Student: The target is cytidine deaminase from Sphingopyxis: MTDARDALIAAARDAASRAYAPYSGYHVGAALLLDNGDVVTGANVENASYGLTLCAETAAIAKIANEGWIDRLAEVAIVGGRPDGDALIGSEPVHPCGRCRQILNEAAERSRADIWVHCASGDGTSIATYRLSELLPAAFGPKDLGLITD

The starting nanobody, numbered sequentially like the target, is: QVQLQESGGGLVQAGSSLRLACAATGSFDNIIMMGWYRQAPGKQRGMVAIIDSGTFTDYADSVKGRFTISRDNAKNTVYLQMNSLKPEDTATYYCHAVELRRGGIIQPLLSYWGQGTQVTVSS

This is the structural model for those sequences.
Amino acid sequence: MTDARDALIAAARDAASRAYAPYSGYHVGAALLLDNGDVVTGANVENASYGLTLCAETAAIAKIANEGWIDRLAEVAIVGGRPDGDALIGSEPVHPCGRCRQILNEAAERSRADIWVHCASGDGTSIATYRLSELLPAAFGPKDLGLITD
Amino acid sequence: QVQLQESGGGLVQAGSSLRLACAATGSFDNIIMMGWYRQAPGKQRGMVAIIDSGTFTDYADSVKGRFTISRDNAKNTVYLQMNSLKPEDTATYYCHAVELRRGGIIQPLLSYWGQGTQVTVSS
């Protein structure tokens, strides 16, 4: 059902309002749906040393990792754009960067799921949905280092 | 708790217009999505239109181009403008809201429904 996807995207859009992005002005929010229906969100955290910037997905995954929930990830929604008042502008879907695809893969393998990744535009006019394996084929992860069997 | 108060239903002739309104009141954190669902006798409840707190909207195929959803975030009120009404639009229309509760690591998504308002379209 698209209603559940749309609610998760709305949660990610809400999270983008809490981004710290003084250098780019670009706000990204992420919402993680856990296997019990819980939602955990994050937003990007920029740094004056640009290489230290944390993506929204990374901020959210850090929360579930610290809580011991890294093996409960089911779906992810990501929304990004430039703020204009209470809204985000942008008609193109925001996709996770390569670093964040790797970070999502850690949780997805621990969760034993090829998770859904919903990428939405800031203005909500465009949504692209993927399996994580489409975004990061032939991924390196916990299975390759023997942490996960089966 | 969120209370949803629907208004604007009624009996109209085919080709007419109606505007539904639904106000969210009560004690809540953040209403991140609102929408309208409908249920005709003997049928399952189905989505008609949804809108988030931004500009995202989605519509059932059967109403695209005829119905428009809009939202007044200051009043936490959603509207459904229904144009070119057809007898098959006859149903009970239910308001739906999704609250996101902030303040913790887990942010629950909570679902609320109105009592429904009847829309009847005569041929």

All structures and binding outcomes here are computed, not measured.

Round one edits the binder with G54M, I106L and P108R. Gly54 and Pro108 have no steady contacts, while Ile106 touches the target's Asp38 and Trp69. What happens?

Tutor: Predicted affinity increases, and all three edits stay. Met54 in CDR2 reaches the target's Arg13, Ser17, Ala87 and Leu88. In CDR3, Leu106 keeps the old partners, while Arg108 forms a salt bridge with Asp38 and a hydrogen bond to Asn36's backbone. Engaging idle positions probably helps, but no edit can be singled out.

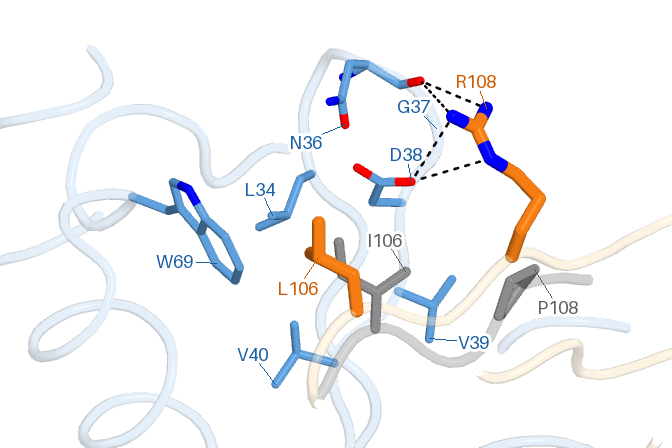
I106L and P108R near Asn36, Asp38 and Trp69, with old side chains gray, new ones orange and target residues blue. Only one of the repeated predictions is pictured each time, with dashes for its possible hydrogen bonds; the description keeps to bonds found in a majority of the models.

Student: Next come F56Y, Q107N and L109F. On the target, Phe56 touches Arg13, Asp123 and Gly124; Gln107 pairs backbones with Val39; and Leu109 contacts Ala7, Leu8 and Val39.

Tutor: Predicted affinity is about unchanged, so none is kept. Phe109 adds the target's Ala11 and Asn107 preserves the pairing, but Tyr56 retains only Gly124. Gains and losses may cancel.

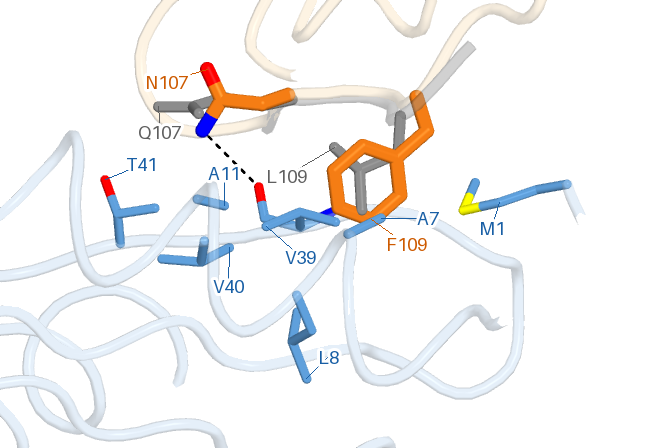
L109F and Q107N beside the target's Ala7, Leu8, Ala11 and Val39.

Student: What about D52S, F56Y and R108K? Asp52 forms a salt bridge with the target's Arg13, Phe56 also touches Arg13, and Arg108 engages Asn36, Gly37 and Asp38.

Tutor: This underperforms the best design so far in silico. Ser52 only grazes the target, Tyr56 loses Asp123, and Lys108 keeps the Asp38 bridge without the Asn36 hydrogen bond. Removing the charge opposite Arg13 is one plausible cause.

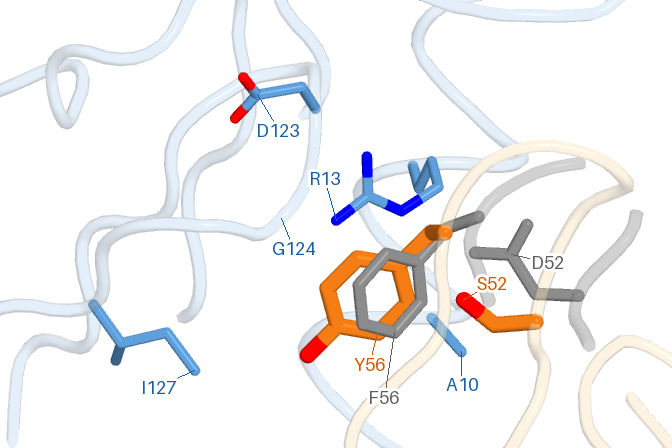
F56Y and D52S near the target's Ala10, Arg13 and Gly124.

Student: Round four is L109F alone, replacing the leucine against the target's Ala7, Leu8 and Val39.

Tutor: It outperforms in silico and is carried forward. The ring keeps those partners and adds Ala11, probably filling this nonpolar patch between helix and strand more completely. Its companion edits may have masked that benefit in round two.

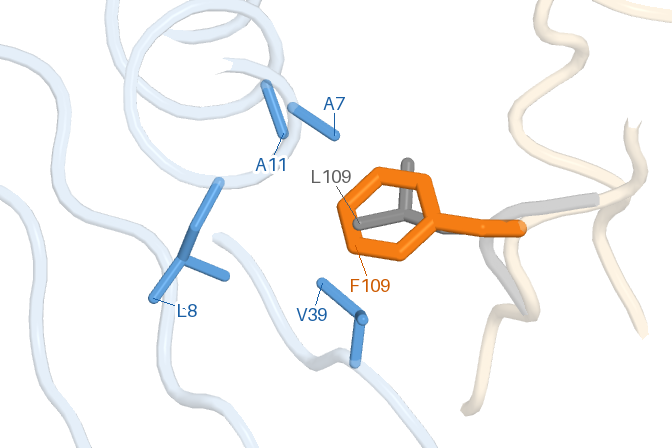
L109F among the target's Ala7, Leu8, Ala11 and Val39.

Student: And N30R in CDR1, where Asn30 hydrogen-bonds to the target's Asp14?

Tutor: Predicted affinity holds roughly level, and Asn30 stays. Arg30 makes a salt bridge with Asp14 but also approaches the target's Arg18, so repulsion may offset the attraction.

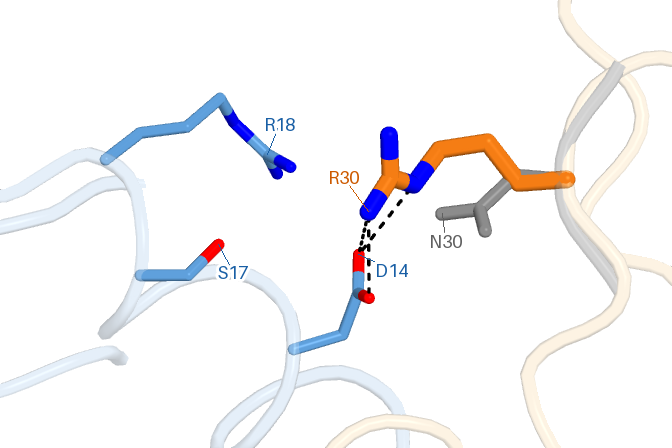
N30R near the target's Asp14, Ser17 and Arg18.

Student: Round six pairs D52W with M54Y. Asp52 bridges to the target's Arg13, and Met54 touches Arg13, Ser17, Ala87 and Leu88.

Tutor: Predicted affinity decreases, and both are dropped. The binder shifts on the target, with Trp52 against Asp6 and Ala7, and Tyr54 against Arg13 and Asp86. The salt bridge disappears, and the binder's Ile32 loses Ala11 and Asp14. Together, the rings may be too bulky for the original placement.

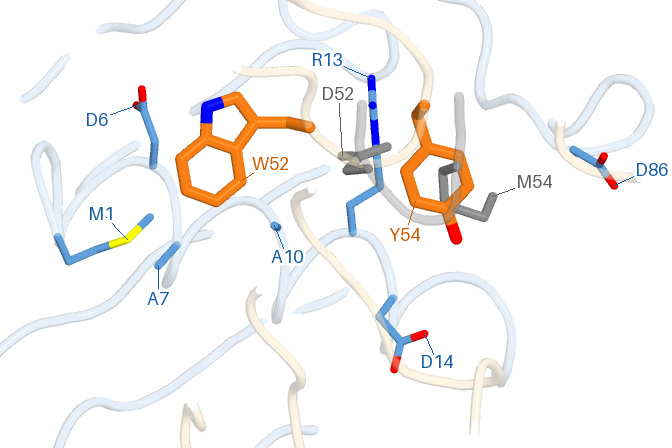
M54Y and D52W around the target's Asp6, Ala7, Arg13 and Asp86.

Student: How does F109Q fare? Phe109 covers the target's Ala7, Leu8, Ala11 and Val39.

Tutor: It underperforms in silico, so phenylalanine remains. Gln109 touches only Val39, and its polar amide is probably a poor substitute for a ring on this hydrophobic surface.

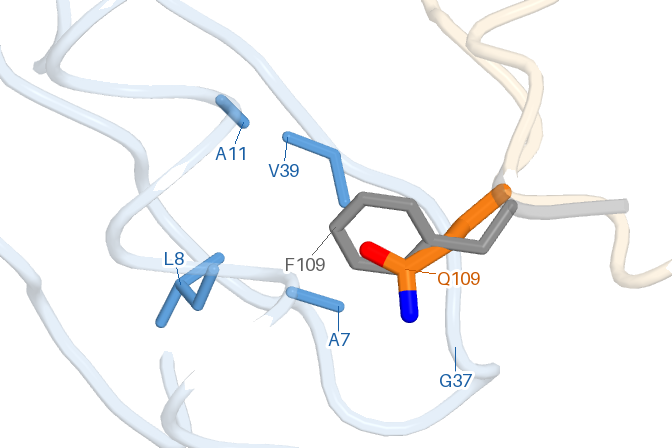
F109Q beside the target's Ala7, Leu8, Ala11 and Val39.

Student: Round eight brings T55L and Q107G. Thr55 touches the target's Asp86. Gln107 rests against Val39, pairs with its backbone and hydrogen-bonds to Thr41.

Tutor: Predicted affinity increases, and both join the best design so far. Leu55 still touches Asp86, while Gly107 keeps only the backbone pairing, which needs no side chain. The contacts don't explain the gain, and either edit could be responsible.

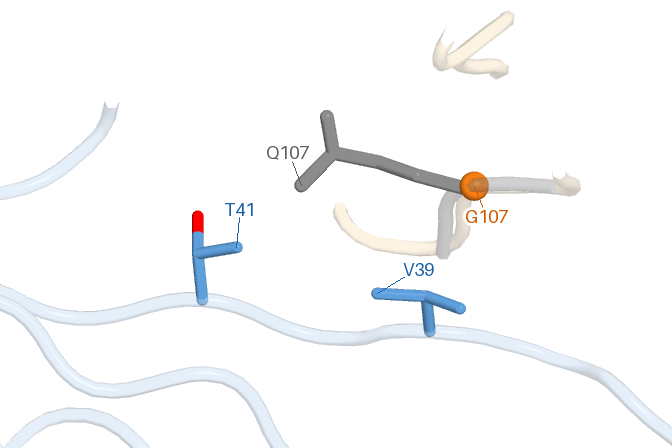
Q107G next to the target's Val39 and Thr41.

Student: Suppose we take F109R, again replacing the ring on the target's Ala7, Leu8, Ala11 and Val39?

Tutor: Predicted affinity decreases sharply, and the edit is discarded. Arg109 touches Val39 and hydrogen-bonds to the backbone of the target's Ala4, but loses the other partners. The neighboring binder residue, Arg108, also loses some packing. One hydrogen bond apparently cannot pay for putting a charge on a nonpolar patch.

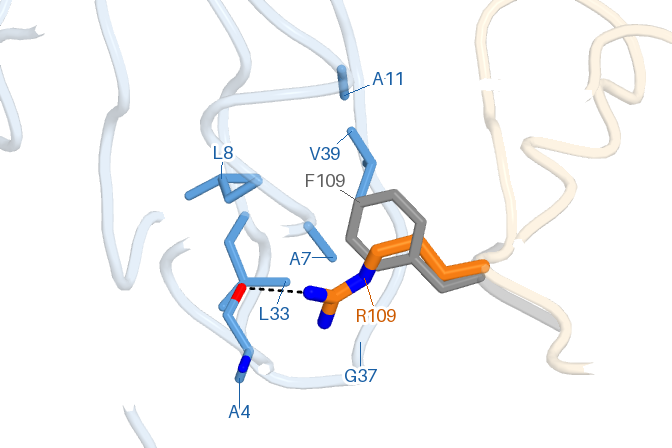
F109R near the target's Ala4, Ala7, Leu8, Ala11 and Val39.

Student: Round ten is G107H. Gly107 has just its backbone bond to the target's Val39.

Tutor: It underperforms by a wide margin in silico, so glycine stays. His107 keeps that bond and adds contact with Val39, so the contacts don't account for the loss. Perhaps the loop accommodates glycine more easily than a rigid ring.

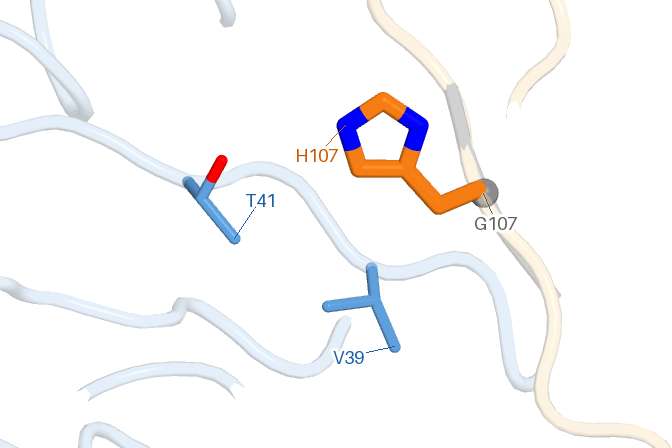
G107H beside the target's Val39 and Thr41.

Student: Now N30R comes with F56A. Asn30 hydrogen-bonds to the target's Asp14, and Phe56 touches Arg13 and Gly124.

Tutor: The pair outperforms the best design so far in silico and is kept. Arg30 lies against Asp14 and forms a salt bridge, still near Arg18, while Ala56 touches only Arg13. N30R alone made little difference earlier, hinting that trimming position 56 helps, but F56A is never tried separately.

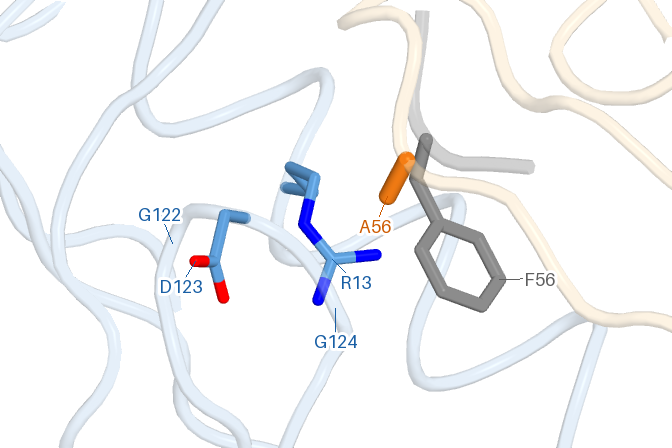
F56A near the target's Arg13, Asp123 and Gly124.

Student: What of A56M with F109W? Ala56 touches the target's Arg13, and Phe109 sits on Ala7, Leu8, Ala11 and Val39.

Tutor: There is a large decrease in predicted affinity, and neither is retained. Met56 adds the target's Asp123 and Gly124, while Trp109 trades Ala11 for Leu33. Tryptophan may overfill the patch, or bulk at 56 may be costly; this round cannot separate them.

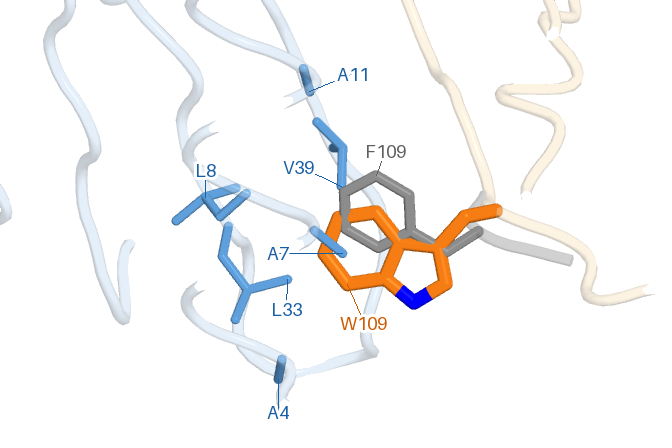
F109W among the target's Ala7, Leu8, Ala11, Leu33 and Val39.

Student: Round thirteen combines D52Y and I105H. Asp52 touches the target's Ala10 and bridges to Arg13, while Ile105 in CDR3 contacts Lys63, Glu67 and Trp69.

Tutor: The combination underperforms in silico and is set aside. Tyr52 keeps only Ala10, and His105 loses Trp69, so either loss could matter. Every replacement of Asp52 removes the salt bridge and accompanies a decline, though always alongside other edits.

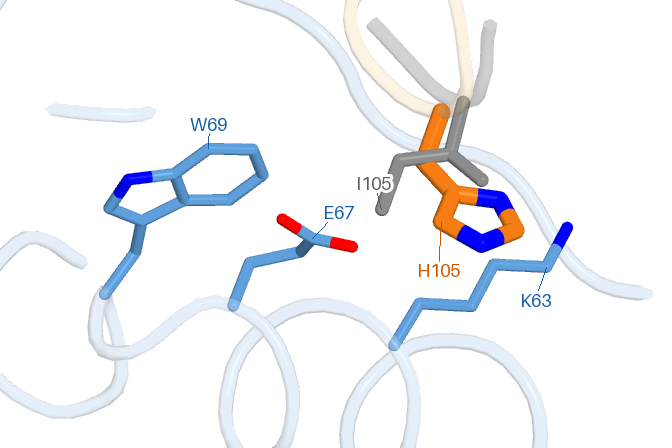
I105H facing the target's Lys63, Glu67 and Trp69.

Student: And I32Y? Ile32 in CDR1 lies against the target's Ala10, Ala11 and Asp14.

Tutor: Predicted affinity decreases, so isoleucine stays. Tyr32 gains a hydrogen bond to Asp14 but loses Ala10. A compact hydrophobic side chain probably fits these helical alanines better.

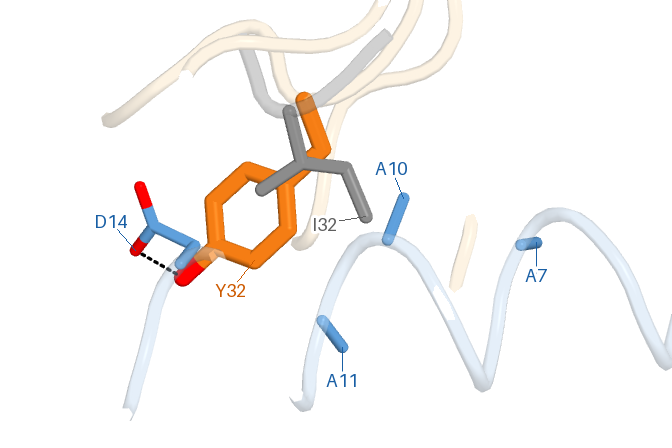
I32Y along the target's Ala10, Ala11 and Asp14.

Student: Round fifteen is I105M, at the isoleucine touching the target's Lys63, Glu67 and Trp69.

Tutor: The two designs perform about equally in silico, and Ile105 remains. Met105 keeps the same partners, suggesting that either nonpolar side chain can cover Trp69 and the hydrocarbon stems of its charged neighbors.

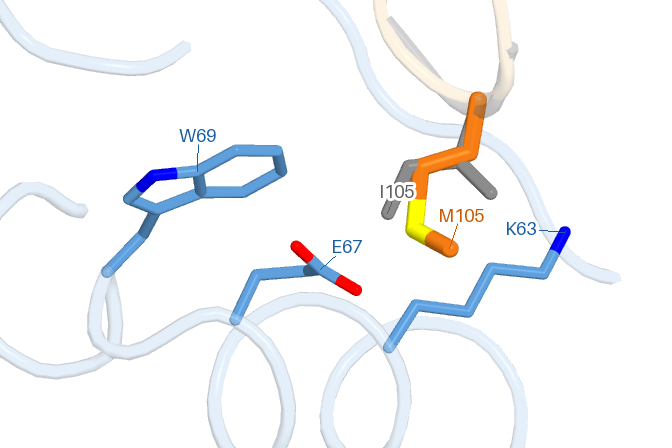
I105M against the target's Lys63, Glu67 and Trp69.

Student: Which design comes out best overall?

Tutor: The one from round eleven, carrying N30R, G54M, T55L, F56A, I106L, Q107G, P108R and L109F. Its modelled interface is confident, and it far outperforms the start in silico: QVQLQESGGGLVQAGSSLRLACAATGSFDRIIMMGWYRQAPGKQRGMVAIIDSMLATDYADSVKGRFTISRDNAKNTVYLQMNSLKPEDTATYYCHAVELRRGGILGRFLSYWGQGTQVTVSS

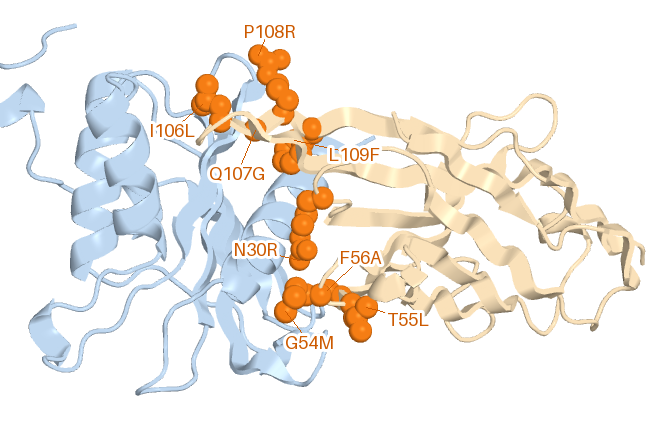
The final complex, with the target pale blue, the binder pale orange and side chains that differ from the start as orange spheres.

Student: So what does this target want from a binder?

Tutor: The predictions favor well-fitted hydrophobic side chains flanked by complementary charges. The clearest case is the binder's Phe109 on the target's Ala7, Leu8, Ala11 and Val39. Nearby, they favor Ile32 against the helix, glycine at 107 pairing with Val39's backbone, and isoleucine or methionine at 105 over Trp69.

With less certainty, because these come from combined edits, they favor Asp52 opposite the target's Arg13, Arg108 opposite Asp38, Met54 reaching Ala87 and Leu88, and a small residue at 56. Arg30 pairs with Asp14 but shows no benefit alone.

They argue against polar or charged residues at 109, histidine at 107 and tyrosine at 32, and more tentatively against tryptophan at 109 or giving up Asp52. An added contact does not by itself mean higher predicted affinity.